Client: Which surface does the binder cover? The target is an mRNA-degrading endonuclease from a Poribacteria bacterium, possibly just one domain: MVSSTLYSGDYIPVRGDVVEINLDPQQGSEIRKRRPAVVVSSWNFNLRQNIAVVCPITRTVRGIAFEVPIPDGLPVDGVIRVDQVKSLDWGARGVKYLCYLPDEIIDIVSDKIEAIIWGE

The starting nanobody is: QVQLVESGGGLVQAGGSLRLSCTASGRTISEFGMAWFRQAPGKERDRVSAINRDGSATWYHDSVKGRFTISRDNAKNTVYLQMNSLKPEDTAVYYCAAQGPTRSDYYGRNIYWGQGTQVTVSS

Computed backbone of the complex, before any changes:
Amino acid sequence: MVSSTLYSGDYIPVRGDVVEINLDPQQGSEIRKRRPAVVVSSWNFNLRQNIAVVCPITRTVRGIAFEVPIPDGLPVDGVIRVDQVKSLDWGARGVKYLCYLPDEIIDIVSDKIEAIIWGE
Amino acid sequence: QVQLVESGGGLVQAGGSLRLSCTASGRTISEFGMAWFRQAPGKERDRVSAINRDGSATWYHDSVKGRFTISRDNAKNTVYLQMNSLKPEDTAVYYCAAQGPTRSDYYGRNIYWGQGTQVTVSS
Repeated sequence: MVSSTLYSGDYIPVRGDVVEINLDPQQGSEIRKRRPAVVVSSWNFNLRQNIAVVCPITRTVRGIAFEVPIPDGLPVDGVIRVDQVKSLDWGARGVKYLCYLPDEIIDIVSDKIEAIIWGE
Repeated sequence: QVQLVESGGGLVQAGGSLRLSCTASGRTISEFGMAWFRQAPGKERDRVSAINRDGSATWYHDSVKGRFTISRDNAKNTVYLQMNSLKPEDTAVYYCAAQGPTRSDYYGRNIYWGQGTQVTVSS
């Protein structure tokens, strides 16, 4: 019996999408720790490099300046941890599309990444 | 919506060449990143190659680099896969797919699929 049409290999990450992806360095056999994350790298980059740059989403709120709240009305909730931005091989880790974020939220995330890199 | 129809598949001897075409109707392919996938019997579907909207960026699976070339002609609403130096391992059903590289606000999904075309490479 055949799998979903939107599992890994079928979907190339798009900037602004929220995806479910394995964020752990190793893959456990019994528990696959897939977490929501927002894609911040462009489709062209993700395609060419087989890599995506993502920010994890967590329900654990610490109240730091690099947390961006997820808007109400989406199938995910919590905060985007821009301070935990990371580069992942999305093809090898499996990626599943969940939803997309409003442009203004992605702009805020991008501004905070810029501040991390250049803010000094 | 968009409909994708693949053509150009067939039987070819190892070392030979085929050119696959995927023609779209309903929407212009200029709106989409385009990709070719393949699925051999008993295996999962694999991404073979992909190309962005204006053709400035391409991607190839390691197993086909140097042998396959993806291209697009937006005016003809068609994407191509030139397959050279074919091997028996290339035998599969080849699928054309269209993915919106930006948000999908009209359809709720980012990927549209053709019905596939069979490629068989004999030794």

Consultant: The site spans loops near the target's N-terminus, a helix and neighbouring strands. All structures and binding changes here come from computed predictions, not measurements. Numbering runs sequentially along each chain, without an antibody scheme, and residues are the nanobody's unless marked as the target's.

Client: The starting design has no reliable placement, so no contacts can be assigned. If T102R in CDR3 were built, would it beat the start?

Consultant: Probably not; it is predicted to fall short, and its placement stays uncertain.

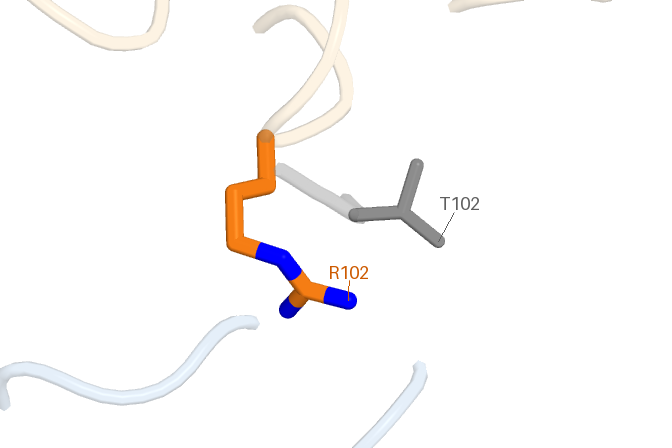
T102R, with no target residue close enough to draw; close-ups show old side chains gray, new ones orange and target residues blue. Here and below, any dashes link polar atoms that lie close in one sampled model; the description keeps to bonds found in a majority of the models.

Client: What do R103H and S104V, also in CDR3, do to the complex?

Consultant: They weaken it in the model, with no trustworthy contacts to explain why.

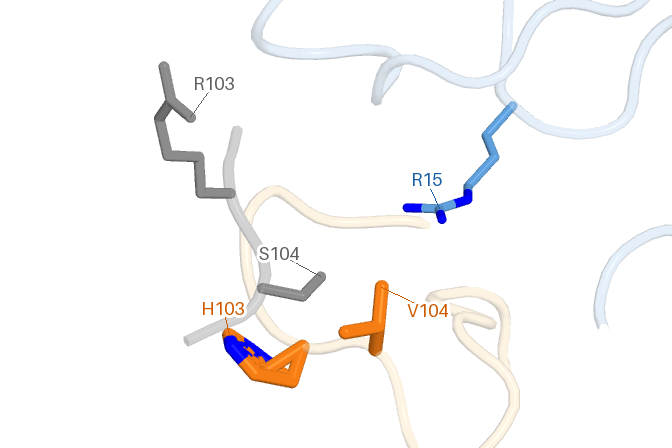
R103H and S104V with target R15.

Client: Is binding diminished by R103G alone?

Consultant: Yes, predicted binding drops. Glycine removes a charge and adds flexibility, but without a settled pose neither can be blamed.

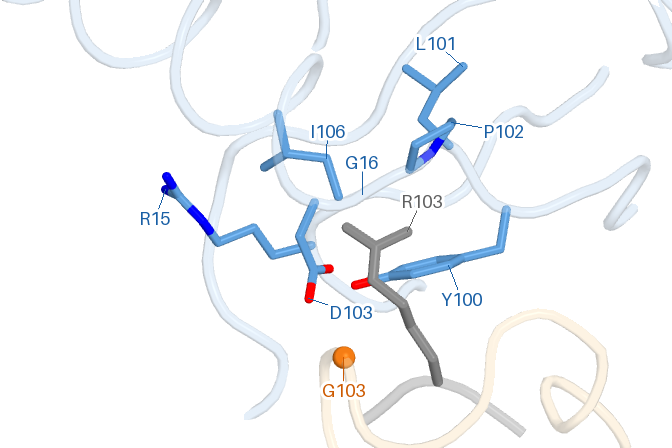
R103G with target residues including R15, Y100 and D103.

Client: Would Q99P with P101M, moving a CDR3 proline, beat the start?

Consultant: Probably not; the pair is expected to do worse, and docking remains unresolved.

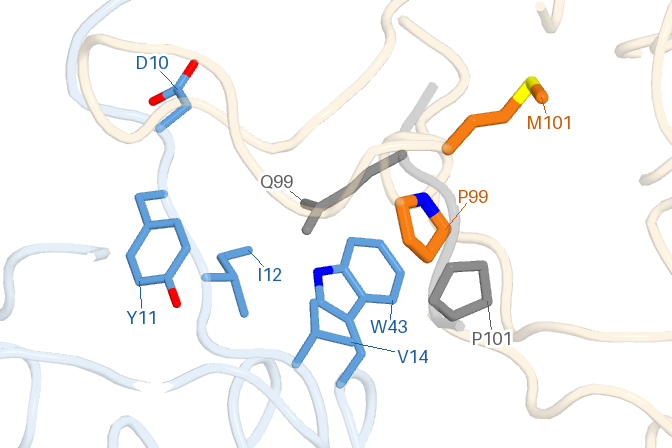
Q99P and P101M with target residues including I12, V14 and W43.

Client: What does I111L, late in CDR3, do?

Consultant: It weakens the modelled complex. The side chain merely branches differently, and no dependable pose offers a reason.

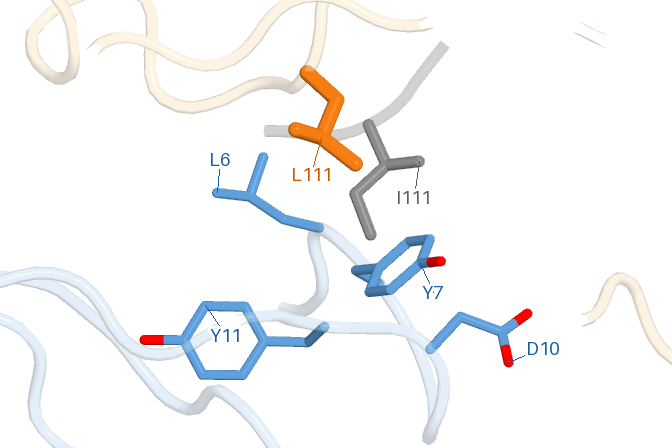
I111L with target L6, Y7, D10 and Y11.

Client: Do Q99V, P101R and R103Q together diminish binding?

Consultant: Yes, as predicted. Placement is still doubtful, and these CDR3 swaps cannot be separated.

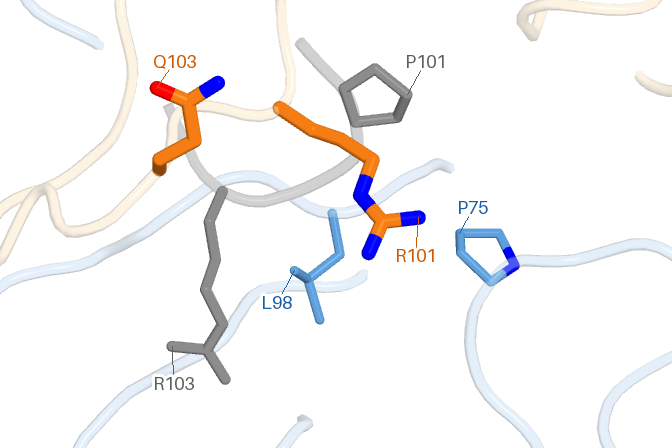
R103Q and P101R with target P75 and L98.

Client: Would N110K, adding a positive charge to CDR3, beat the start?

Consultant: Probably not; it is computed to fall short, again without a credible pose.

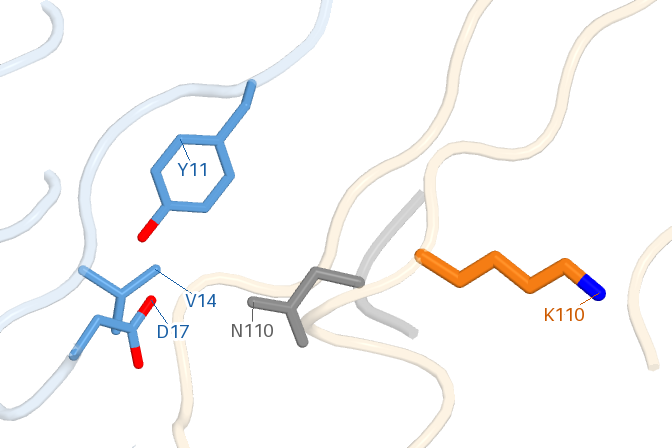
N110K with target Y11, V14 and D17.

Client: What does A57V do, at a CDR2 alanine with no assignable contacts?

Consultant: It strengthens the predicted complex and becomes the running best. The nanobody now settles, with V57 against N44 and R48 on the target's helix. Valine's extra methyl groups probably reach surface that alanine cannot.

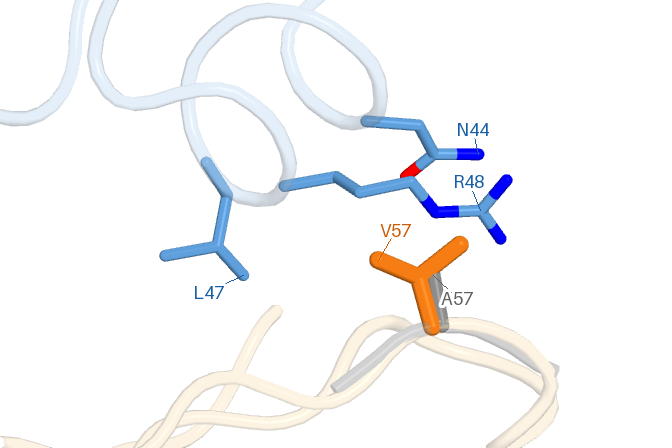
A57V with target N44, L47 and R48.

Client: In that design N110 has no lasting target contact. Does N110F diminish binding?

Consultant: Yes, modelled binding falls and the placement becomes uncertain again, so contacts cannot say why.

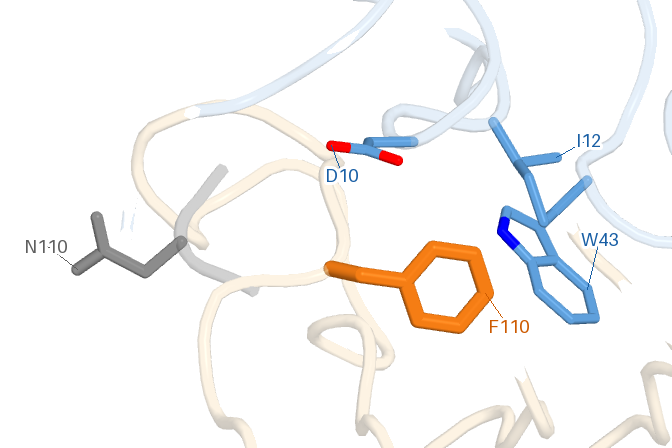
N110F with target D10, I12 and W43.

Client: I111 rests against target L6 and D10. Would I111T beat the running best?

Consultant: Probably not; it is predicted to be weaker, and the pose is no longer reliable. Smaller, polar threonine may give up useful hydrophobic contact.

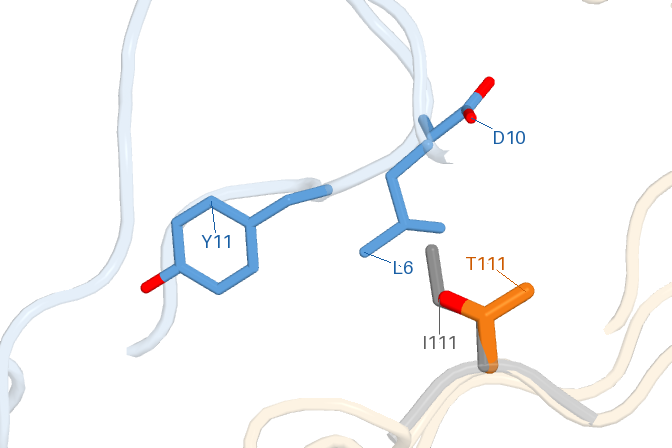
I111T with target L6, D10 and Y11.

Client: N52 in CDR2 touches target W43 and N44, hydrogen-bonding to the latter. P101 meets target W43, while Y107 has no steady partner. What do N52S, P101L and Y107S do?

Consultant: They strengthen the computed complex, and all three are carried forward. S52 only grazes its old partners, S107 stays unengaged, and L101 lies against target W43. Leucine may suit that ring better, but this round cannot divide the credit.

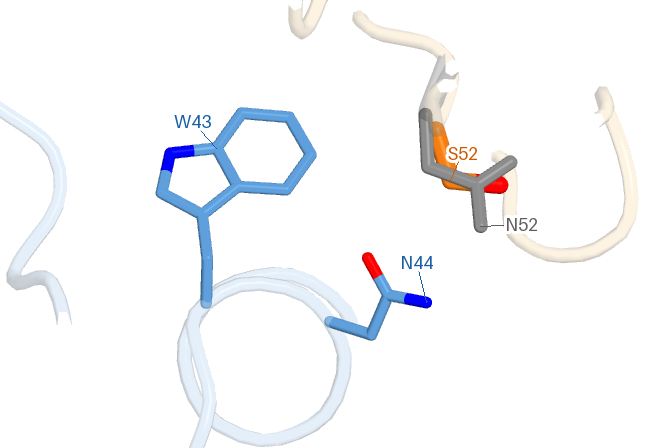
N52S with target W43 and N44.

Client: Is binding diminished by L101P, undoing just that swap beside target W43?

Consultant: Yes, the prediction is weaker, so leucine itself contributes. Proline still touches target W43, but R109 loses target Y11 and V14, while R103 picks up target I106. Proline's rigid backbone may change how the whole loop sits.

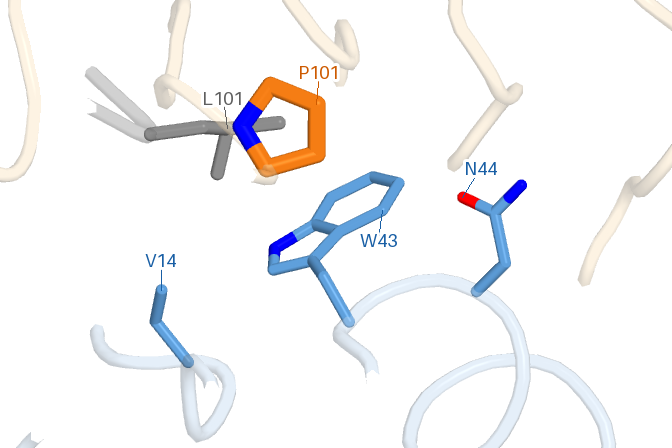
L101P with target V14, W43 and N44.

Client: R109 contacts target Y11, V14 and Y97 and forms a salt bridge with target D17; N110 remains unengaged. Would R109Y with N110F beat the running best?

Consultant: Most likely, yes; predicted binding improves, and both stay. The pose shifts. Y109 meets target G9, Y11 and Y97, hydrogen-bonding to the last one's backbone. F110 lies against target D10 and I12, making a backbone-to-backbone hydrogen bond with that aspartate.

Framework R47 replaces R45 in a salt bridge to target D10, V57 reaches target L47, and Q99 hydrogen-bonds to target W43. I111 leaves target D10, and R103 loses its bond to target L101. N110F alone hurt an earlier design, so its value probably depends on its neighbours.

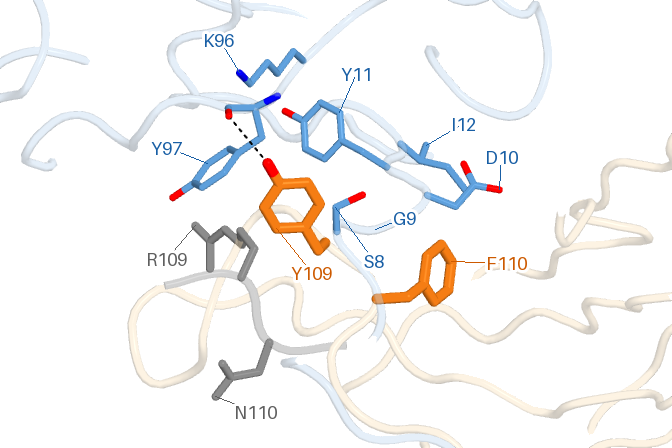
R109Y and N110F with target residues including D10, Y11, I12 and Y97.

Client: G100 in CDR3 has no persistent target contact. What does G100D do?

Consultant: It strengthens the modelled complex and joins the running best. D100 has no steady partner either, but R103 gains a salt bridge with target D17 and a hydrogen bond to target R15's backbone. S52 closes on target W43, while Y109 leaves target G9. Replacing flexible glycine may help indirectly by shaping the loop.

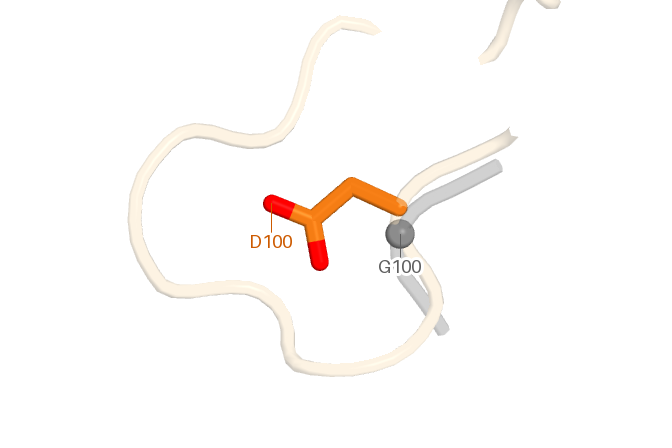
G100D, with no target residue close enough to draw.

Client: F110 holds target D10 and I12. Does F110R diminish binding?

Consultant: Yes, in the prediction. Arginine finds no stable contact, S52 loses target W43 and Y109 loses target Y11, despite a new salt bridge from R103 to target D103. In this pose, a hydrophobic ring probably anchors the loop better than a flexible, charged chain.

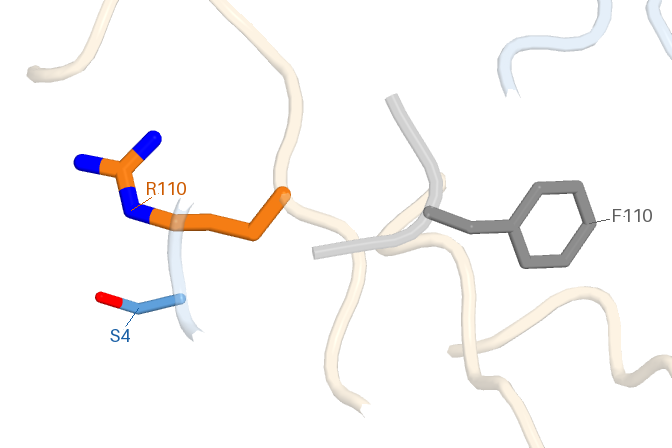
F110R with target S4.

Client: S56 in CDR2 brushes target N44 and R48. Y106 in CDR3 lies against target V14, D17, Y97 and Y100, hydrogen-bonding to the aspartate. Would S56T with Y106R beat the running best?

Consultant: Probably not; they are predicted to be about even, so neither swap is kept. T56 skims target R48, while R106 touches target Y100 and makes a backbone hydrogen bond with target Y97. That bond may offset the lost contacts.

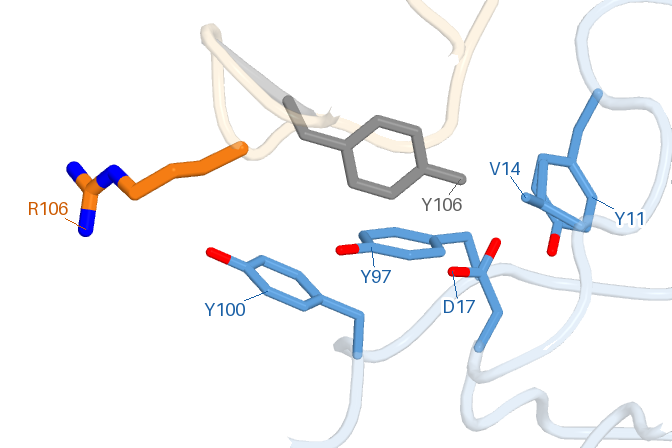
Y106R with target Y11, V14, D17, Y97 and Y100.

Client: S52 touches target W43, Y106 has those same contacts, and G108 grazes target Y11 and Y97. What do S52T, Y106F and G108N do?

Consultant: They greatly weaken the predicted complex. T52 touches target W43 and N44, but V57 loses the latter. F106 only brushes target Y97 and Y100, while N108 takes over target V14, Y97 and the hydrogen bond to D17. Asparagine may crowd out a ring that has lost its hydroxyl, though no single swap is isolated.

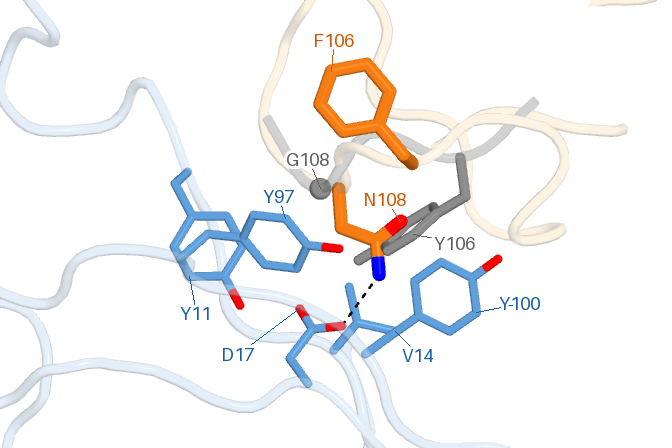
G108N and Y106F with target Y11, V14, D17, Y97 and Y100.

Client: R103 engages target R15, D17 and Y100, and Y106 shares the last two. Do R103F and Y106N diminish binding?

Consultant: Yes, computed binding declines. F103 has no lasting contact, N106 only skims target D17 and Y100, and S52 loses target W43. Removing both polar links to target D17 is a likely cause.

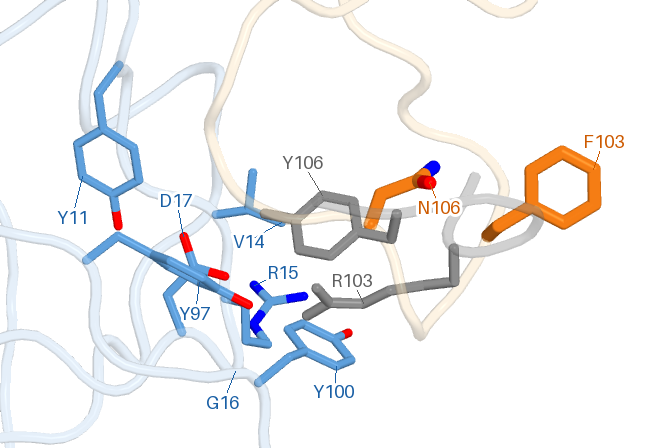
R103F and Y106N with target residues including R15, D17, Y97 and Y100.

Client: Which design is best overall?

Consultant: The one from the G100D round, carrying N52S, A57V, G100D, P101L, Y107S, R109Y and N110F. It has a confident interface and is predicted to bind far better than the start: QVQLVESGGGLVQAGGSLRLSCTASGRTISEFGMAWFRQAPGKERDRVSAISRDGSVTWYHDSVKGRFTISRDNAKNTVYLQMNSLKPEDTAVYYCAAQDLTRSDYSGYFIYWGQGTQVTVSS

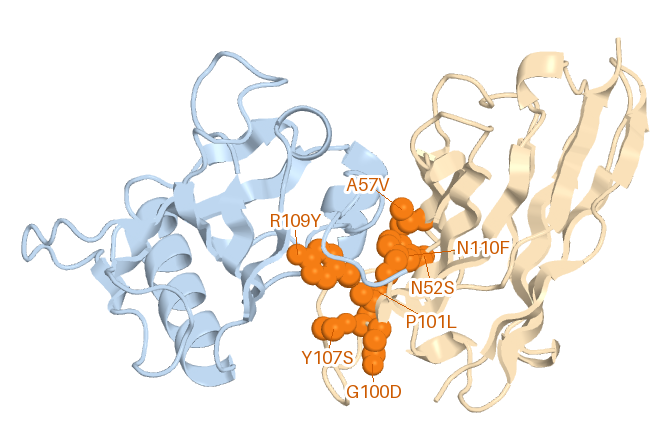
The final complex, with the target pale blue, the nanobody pale orange and changed side chains as orange spheres.

Client: So what does this target want from a binder?

Consultant: On its helix, the predictions favor hydrophobic side chains: valine at 57 against target N44 and R48, leucine at 101 against target W43, and A50 and W59 on target L47. S52 and Q99 also meet target W43.

On its N-terminal loop and nearby strands, they favor aromatic rings with backbone hydrogen bonds: Y109 by target Y11 and Y97, and F110 by target D10 and I12, supported by framework F37, R47 and W113. Target D17 suits an arginine at 103 and a hydrogen-bonding tyrosine at 106, although arginine at 106 is tolerated alongside S56T. Aspartate at 100 is preferred to glycine, apparently for loop shape.

They argue against proline at 101, arginine at 110, removing both partners of target D17, and combining S52T, Y106F and G108N.